# Tuning a minibinder against cyclohexadienyl dehydrogenase

The target is cyclohexadienyl dehydrogenase from Brotomerdimonas butyrica, possibly just one domain of it: MPAGFENISITTAEKHDKIIAFTSQLAHVVSNAYVKSPVVLNHKGFSAGSYQDLTRVAWLNPDMWADLFLENKDNLLFELDMIINSLNEYKKAIEKDDRPFLVSLLNDGRKRKKEIDGQNKPIPKCN

The starting binder has 65 residues: MSKIFRIELDYDGETYSEIIKVINERLKSVDDPPPVSGYPERDGDRTIYHVFIPEKGLVIHMTRR

Computed backbone of the complex, before any changes:
């Protein structure tokens, strides 16, 4: 067993770049953008584990990540379009006080999370 | 190939040797592994290594604490 390495996967460069555009690159962009909220400096004592999760990768190497983003531009732009469009749906629902639509958006996300976590896991209590 | 995909990481040669062992084991290479490049992705207490093997069109993705 190679010393200390885990989760070793071998894949094609094309498949890798598509997958990590979502799992890694988008997460870094969102995390880095998320910490730009004006409230962030005044929230001490009110933060939760979800805030810690969302900010975990915001402290990034800008030169390295800029190069990685631009090298994988088409895949990353696709993922950026997807999340921006999705976030706009939540924004519209909230702006219009459209509770039924907002509930449906949240249920869609919850359903997708269940699919991601796999077939044989117990359904956890909602967060 | 991007210049940022070099394997020259800011850690000791033991880690590079371990990466080469993974390459040799998984690709069944002996004594002369193909040229590689890559980058570390630091995420909390973990480092994910993205190791590109251009001559084979492959990437090895692996994690270490």
């Amino acid at each position: 067993m190679p010393a200390g390495f885990e989760n070793i996967s071998i894949t094609t460069a094309e498949k890798h770049d598509k997958i990590i555009a979502f799992t890694s690159q988008l997460a870094h962009v969102v995390s880095n953008a998320y910490v730009k909220s004006p409230v962030v400096l005044n929230h001490k004592g009110f933060s939760a584990g979800s805030y810690q999760d969302l900010t975990r990768v915001a402290w990034l190497n800008p030169d390295m990540w800029a190069d990685l983003f631009l090298e994988n531009k088409d895949n990353l732009l696709f993922e950026l379009d997807m999340i921006i469009n999705s976030l706009n749906e939540y924004k519209k629902a909230i702006e219009k006080d459209d509770r039924p639509f907002l509930v449906s958006l949240l249920n869609d996300g919850r359903k997708r999370k269940k699919e991601i976590d796999g077939q044989n896991k117990p359904i956890p209590k909602c967060n | 190939m991007s210049k940022i995909f070099r394997i020259e990481l800011d850690y000791d040669g033991e880690t590079y040797s371990e990466i080469i062992k993974v390459i040799n084991e998984r690709l069944k290479s002996v004594d002369d592994p193909p040229p590689v490049s890559g980058y570390p992705e630091r995420d909390g207490d973990r480092t994910i290594y993205h190791v590109f093997i251009p001559e084979k069109g492959l990437v090895i993705h692996m994690t270490r604490r």

The binder's third strand pairs with the target's Ser9 to Thr12 strand. Its first helix lies against the target's Phe5 and Ile8, while its other strands face target helices bearing His16, Ser24, Trp65 and Leu68.

Every structure and binding outcome here is a computational prediction, not a laboratory measurement. Each round mutates the parent, the best binder so far.

## Round 1

Tyrosine 39 goes to glutamate and valine 59 to isoleucine. Tyr39 touches the target's Met64 and Leu68; Val59 pairs with target Thr11 and contacts Ala13 and His16. Would dropping this variant mean missing a better predicted binder?

Result: No, drop it; predicted binding falls sharply. No reliable binding pose emerges, and either mutation could be responsible.

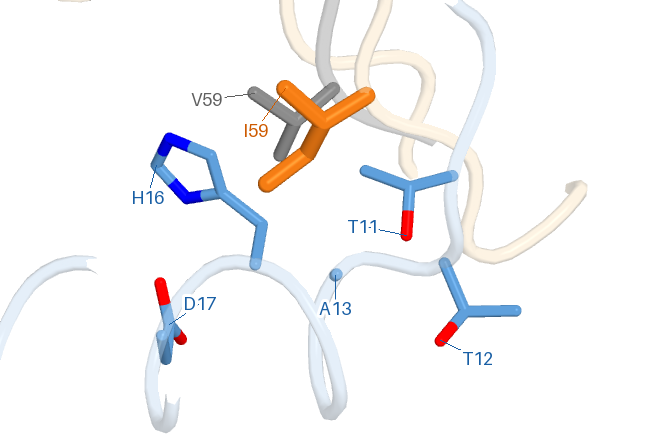
Valine 59 to isoleucine near target Thr11, Ala13 and His16, with the old side chain gray, the new orange and target residues blue. The close-ups each come from a single predicted structure, whose polar contacts are dashed; only those that persist from model to model count as bonds in the text.

## Round 2

Arginine 26 goes to methionine, histidine 50 to tyrosine, phenylalanine 52 to leucine and arginine 65 to glutamine. On the target, Arg26 touches Ile8 and Ile10, His50 hydrogen-bonds to His16, Phe52 rests against His16, and Arg65 grazes Glu6. Is this a predicted improvement?

Result: No, a large step backward, with no convincing pose. Disturbing the contacts around target His16 may contribute.

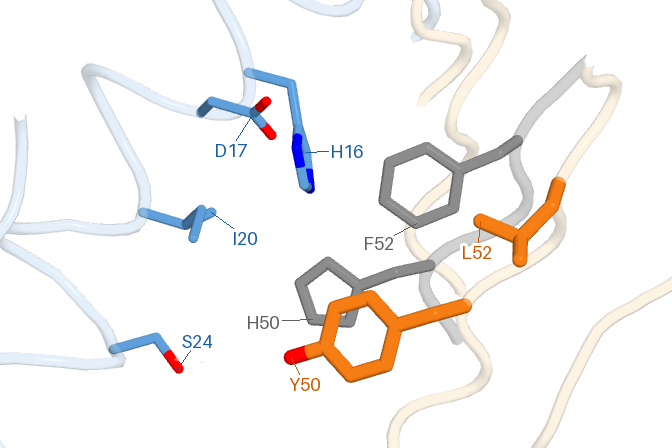
Histidine 50 to tyrosine and phenylalanine 52 to leucine, overlaid on the parent's pose near target His16 and Asp17.

## Round 3

Glutamate 41 goes to leucine. Glu41 hydrogen-bonds to the target's Ser24 and lies against His28 and Trp65. Would the modelled grip loosen?

Result: Yes, greatly, and the complex becomes uncertain. Leucine cannot form that hydrogen bond, so this spot probably needs a polar partner.

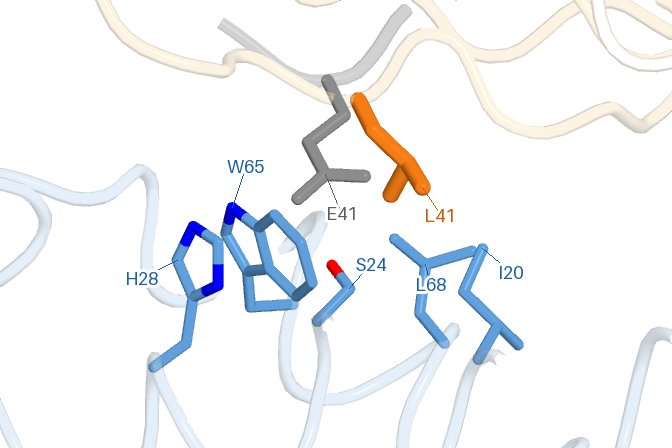
Glutamate 41 to leucine near target Ser24, His28 and Trp65.

## Round 4

Serine 2 goes to threonine, in a loop position without lasting target contact. Is the variant predicted to hold on as well?

Result: Yes, about as well, and the parent stays. Thr2 also remains clear of the target.

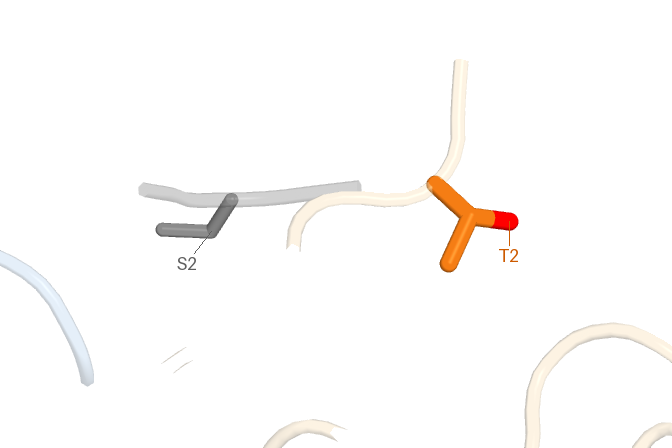
Serine 2 to threonine, with the old binder overlaid on the new pose and no target residue nearby.

## Round 5

Phenylalanine 52 goes to tyrosine. Phe52, on the second strand, leans on the target's His16. Which way does predicted affinity move?

Result: Upward, and this becomes the parent. Tyr52 touches target Ala13, His16 and Asp17, hydrogen-bonding to the latter two, while binder Arg65 gains a salt bridge to target Glu6. The added hydroxyl likely suits this polar patch while preserving the ring's packing.

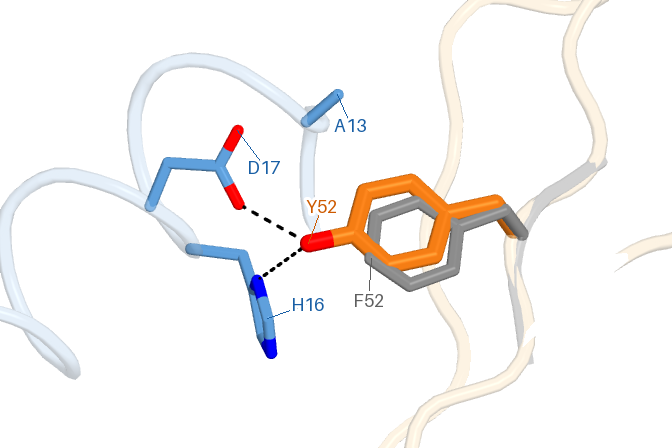
Phenylalanine 52 to tyrosine beside target Ala13, His16 and Asp17.

## Round 6

Tyrosine 52 goes to glutamate and arginine 64 to tyrosine. Tyr52 has the contacts just described; Arg64 covers the target's Gly4 and Phe5. Would skipping this pair cost us a better predicted binder?

Result: No, predicted binding declines, so it is dropped. Tyr64 keeps the arginine's contacts, but Glu52 loses steady contact with the target. The missing ring is the likelier culprit, though neither mutation is tested alone.

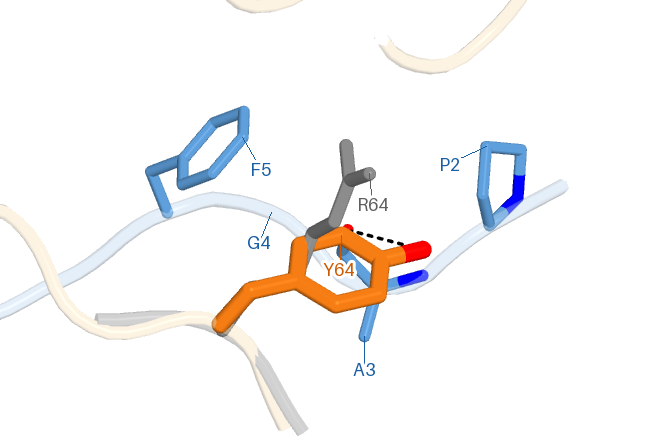
Arginine 64 to tyrosine beside target Gly4 and Phe5.

## Round 7

Valine 22 goes to tryptophan. Val22, on the first helix, nestles against the target's Pro2, Phe5 and Ile8. Should we expect an improvement?

Result: No, a predicted step backward. Trp22 reaches target Met1 and Ile10 but leaves Phe5. Binder Glu18 also loses target Phe5, and binder Arg26 loses target Ile8 and Ile10. The bulky ring probably crowds out its neighbours.

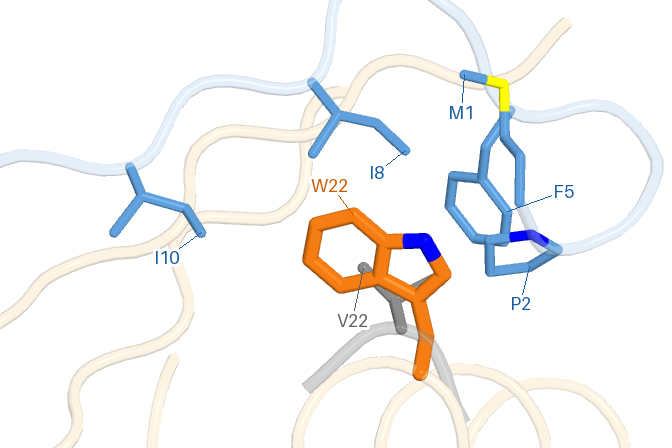
Valine 22 to tryptophan among target Met1, Pro2, Phe5, Ile8 and Ile10.

## Round 8

Isoleucine 4 goes to lysine, isoleucine 23 to valine, serine 29 to aspartate and glycine 57 to aspartate. Ile4 grazes the target's Leu68, Gly57 bonds backbone to backbone with target Ala13, and the others make no lasting contact. Would the predicted grip weaken?

Result: No, it tightens, and all four carry forward. Lys4 brushes target Glu71, Asp57 keeps the backbone bond, and binder Leu58 gains target Thr12. Meanwhile, binder Tyr39 loses target Met64, and Tyr52 loses target His16. These mixed changes don't clearly explain the gain.

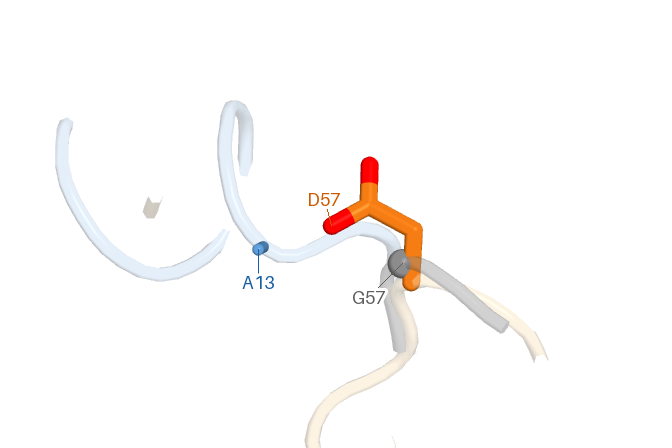
Glycine 57 to aspartate beside target Ala13.

## Round 9

Leucine 27 goes to phenylalanine and arginine 42 to glutamate. Leu27 skims the target's Ile10, and Arg42 skims its His28 and Val57. Does the modelled binder hold on as well?

Result: Yes, about equally, so the parent stays. Both replacements remain marginal, which may explain the tolerance, and binder Tyr39 regains target Met64.

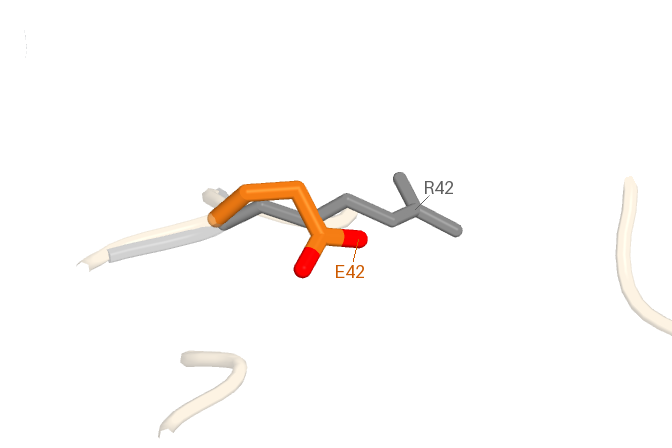
Arginine 42 to glutamate, with no target residue close enough to draw.

## Round 10

Isoleucine 7 goes to asparagine and proline 40 to isoleucine. Ile7 has no steady target contact, and Pro40 only grazes the target's Met64. Where does predicted affinity go?

Result: Upward, giving a new parent. Neither replacement adds contacts, but binder Met1 gains a backbone hydrogen bond to target Asp17, and binder Thr63 bonds to the backbone of target Glu6. The benefit looks indirect; replacing proline might regularize the first strand.

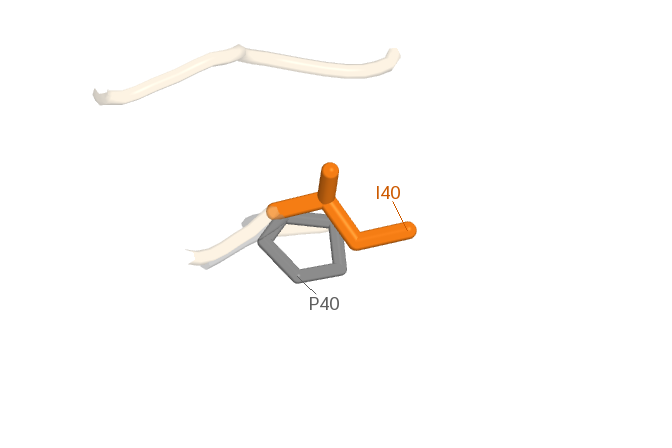
Proline 40 to isoleucine, with no target residue in range.

## Round 11

Arginine 6 goes to methionine, tyrosine 39 to methionine, arginine 42 to serine and aspartate 43 to asparagine. On the target, Arg6 grazes Met64, Asp67 and Glu71, Tyr39 touches Leu68, and Arg42 skims His28 and Val57. Asp43 salt-bridges to target Arg56 and touches Val57. Would discarding this set sacrifice a predicted gain?

Result: No, predicted binding drops steeply, so it goes. Met6 and Met39 meet target Met64 and Leu68 respectively, but neutral Asn43 loses the salt bridge, a plausible contributor. Binder Glu41 also loses target His28.

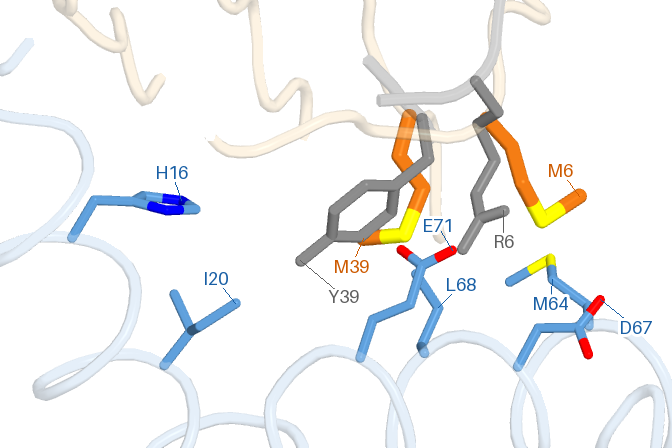
Tyrosine 39 and arginine 6, each to methionine, near target Met64, Leu68 and Glu71.

## Round 12

Tyrosine 39 goes to glutamate, this time alone. Its ring sits against the target's Leu68. Is that a predicted improvement?

Result: No, a large step backward. Glu39 still touches target Leu68 but brings negative charge close to Glu71. Repulsion and the lost ring probably both hurt, and this mutation could account for round 1.

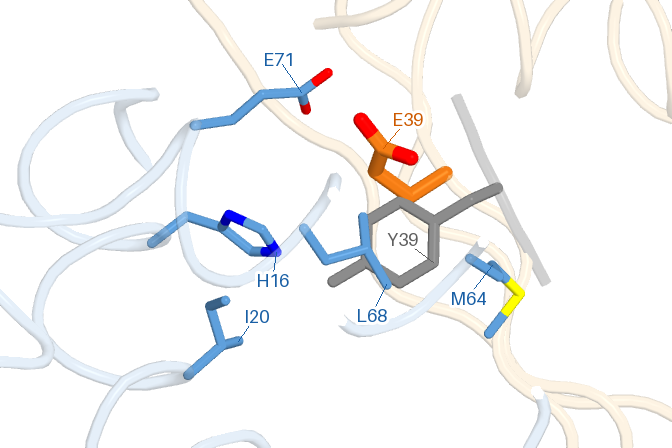
Tyrosine 39 to glutamate near target Leu68 and Glu71.

## Round 13

Lysine 21 and valine 22 each go to aspartate, and methionine 62 and arginine 64 each to alanine. Lys21 makes no lasting contact. Val22 and Met62 touch the target's Phe5 and Ile8, and Arg64 its Gly4 and Phe5. Would the computed grip slacken?

Result: Yes, severely, and the pose shifts. Asp22 merely brushes target Met1, and the alanines retain only target Phe5. Stripping the cover from this hydrophobic patch is the likely cause.

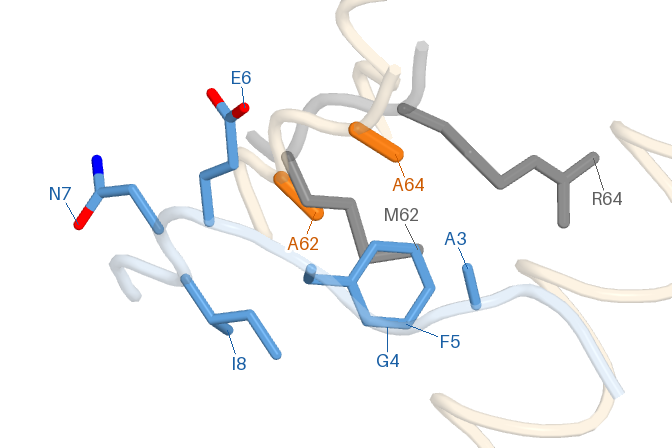
Methionine 62 and arginine 64, each to alanine, near target Gly4, Phe5 and Ile8.

## Round 14

Tyrosine 49 goes to isoleucine. Tyr49, on the second strand, presses against the target's Phe5. Is the variant expected to hold on as well?

Result: No, its predicted hold is weaker. Ile49 still reaches target Phe5, but binder Glu41, Leu58 and Arg64 lose target His28, Thr12 and Gly4 respectively. The ring may help seat the whole sheet.

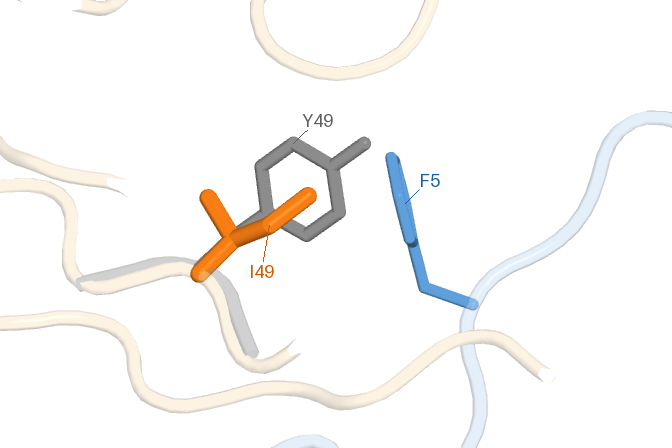
Tyrosine 49 to isoleucine beside target Phe5.

## Round 15

Glutamate 41 goes to histidine and aspartate 57 to glutamate. Glu41 engages the target's Ser24, His28 and Trp65; Asp57 pairs with the backbone of target Ala13. How does predicted affinity shift?

Result: Downward, so the parent stays. Glu57 keeps its backbone bond, but His41 retains only target Trp65. Binder Glu8 picks up target Asn61 and Met64, apparently without compensating. Together with round 3, this suggests the bond to target Ser24 matters.

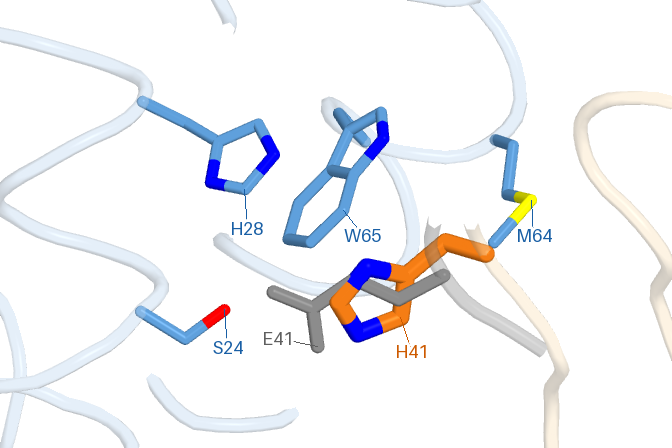
Glutamate 41 to histidine near target Ser24, His28 and Trp65.

## Round 16

Isoleucine 19 goes to aspartate, tyrosine 39 to isoleucine, glutamate 41 to valine and leucine 58 to alanine. In that order, they touch the target's Phe5; Leu68; Ser24, His28 and Trp65; and Ile10 and Thr12. Would passing on this variant forfeit a better predicted binder?

Result: No, predicted binding is far poorer, with no dependable pose. Several interface patches change together, so blame cannot be assigned.

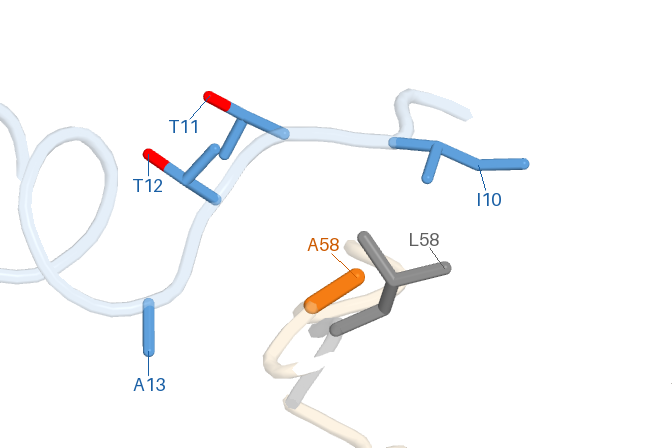
Leucine 58 to alanine near target Ile10 and Thr12.

## Round 17

Serine 17 goes to threonine and lysine 21 to aspartate. Neither helix residue steadily touches the target. Is this predicted to beat the parent?

Result: No, it is roughly equal and is not kept. Both positions stay off the interface, while binder Phe5 gains target His16 and binder Met1 loses its bond to target Asp17. Asp21 therefore seems an unlikely cause of round 13's decline.

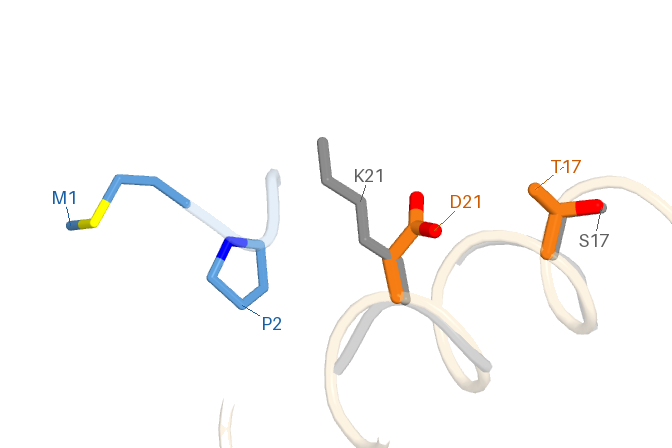
Lysine 21 to aspartate and serine 17 to threonine near target Met1 and Pro2.

## Round 18

Aspartate 31 goes to serine, at a loop position lacking steady target contact. Would the predicted grip loosen?

Result: No, it stays about the same, and the parent remains. Ser31 doesn't engage the target either.

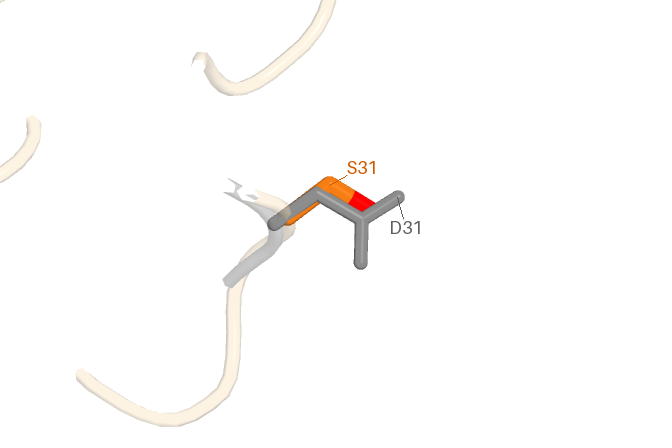
Aspartate 31 to serine, with no target residue nearby.

## What this target wants

The best design comes from round 10 and includes the mutations of rounds 5 and 8: MSKKFRNELDYDGETYSEIIKVVNERLKDVDDPPPVSGYIERDGDRTIYHVYIPEKDLVIHMTRR

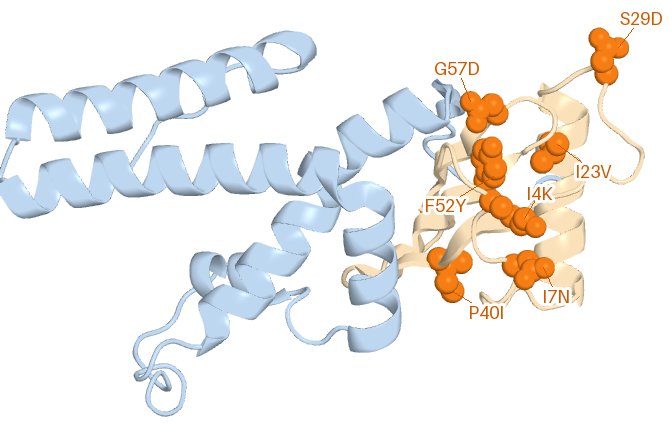
The final complex, with the target pale blue, the binder pale orange and side chains changed from the start as orange spheres.

Its interface is confidently modelled, and its predicted binding is far better than the starting binder's.

The predictions favor an intact third strand, with binder residues 57, 59, 61 and 63 pairing with the target's backbone. The target's Phe5, Ile8 and Ile10 appear to want nonpolar cover, supplied by binder Ile19, Val22, Leu58, Ile60 and Met62. Binder position 22 does best with compact valine, and position 49 prefers tyrosine to isoleucine.

Against the target's helices, the predictions favor binder Tyr39 on Leu68, Glu41 bonded to Ser24, and Tyr52 beside Ala13. Binder His50 at target His16 and Asp43 at target Arg56 also look worth keeping, though neither is mutated alone.

They disfavor negative charge at binder position 39, great bulk at 22, and losing the hydrogen bond from 41. Binder positions 2, 17, 21, 27, 31 and 42 tolerate the swaps in the rounds predicted to be neutral.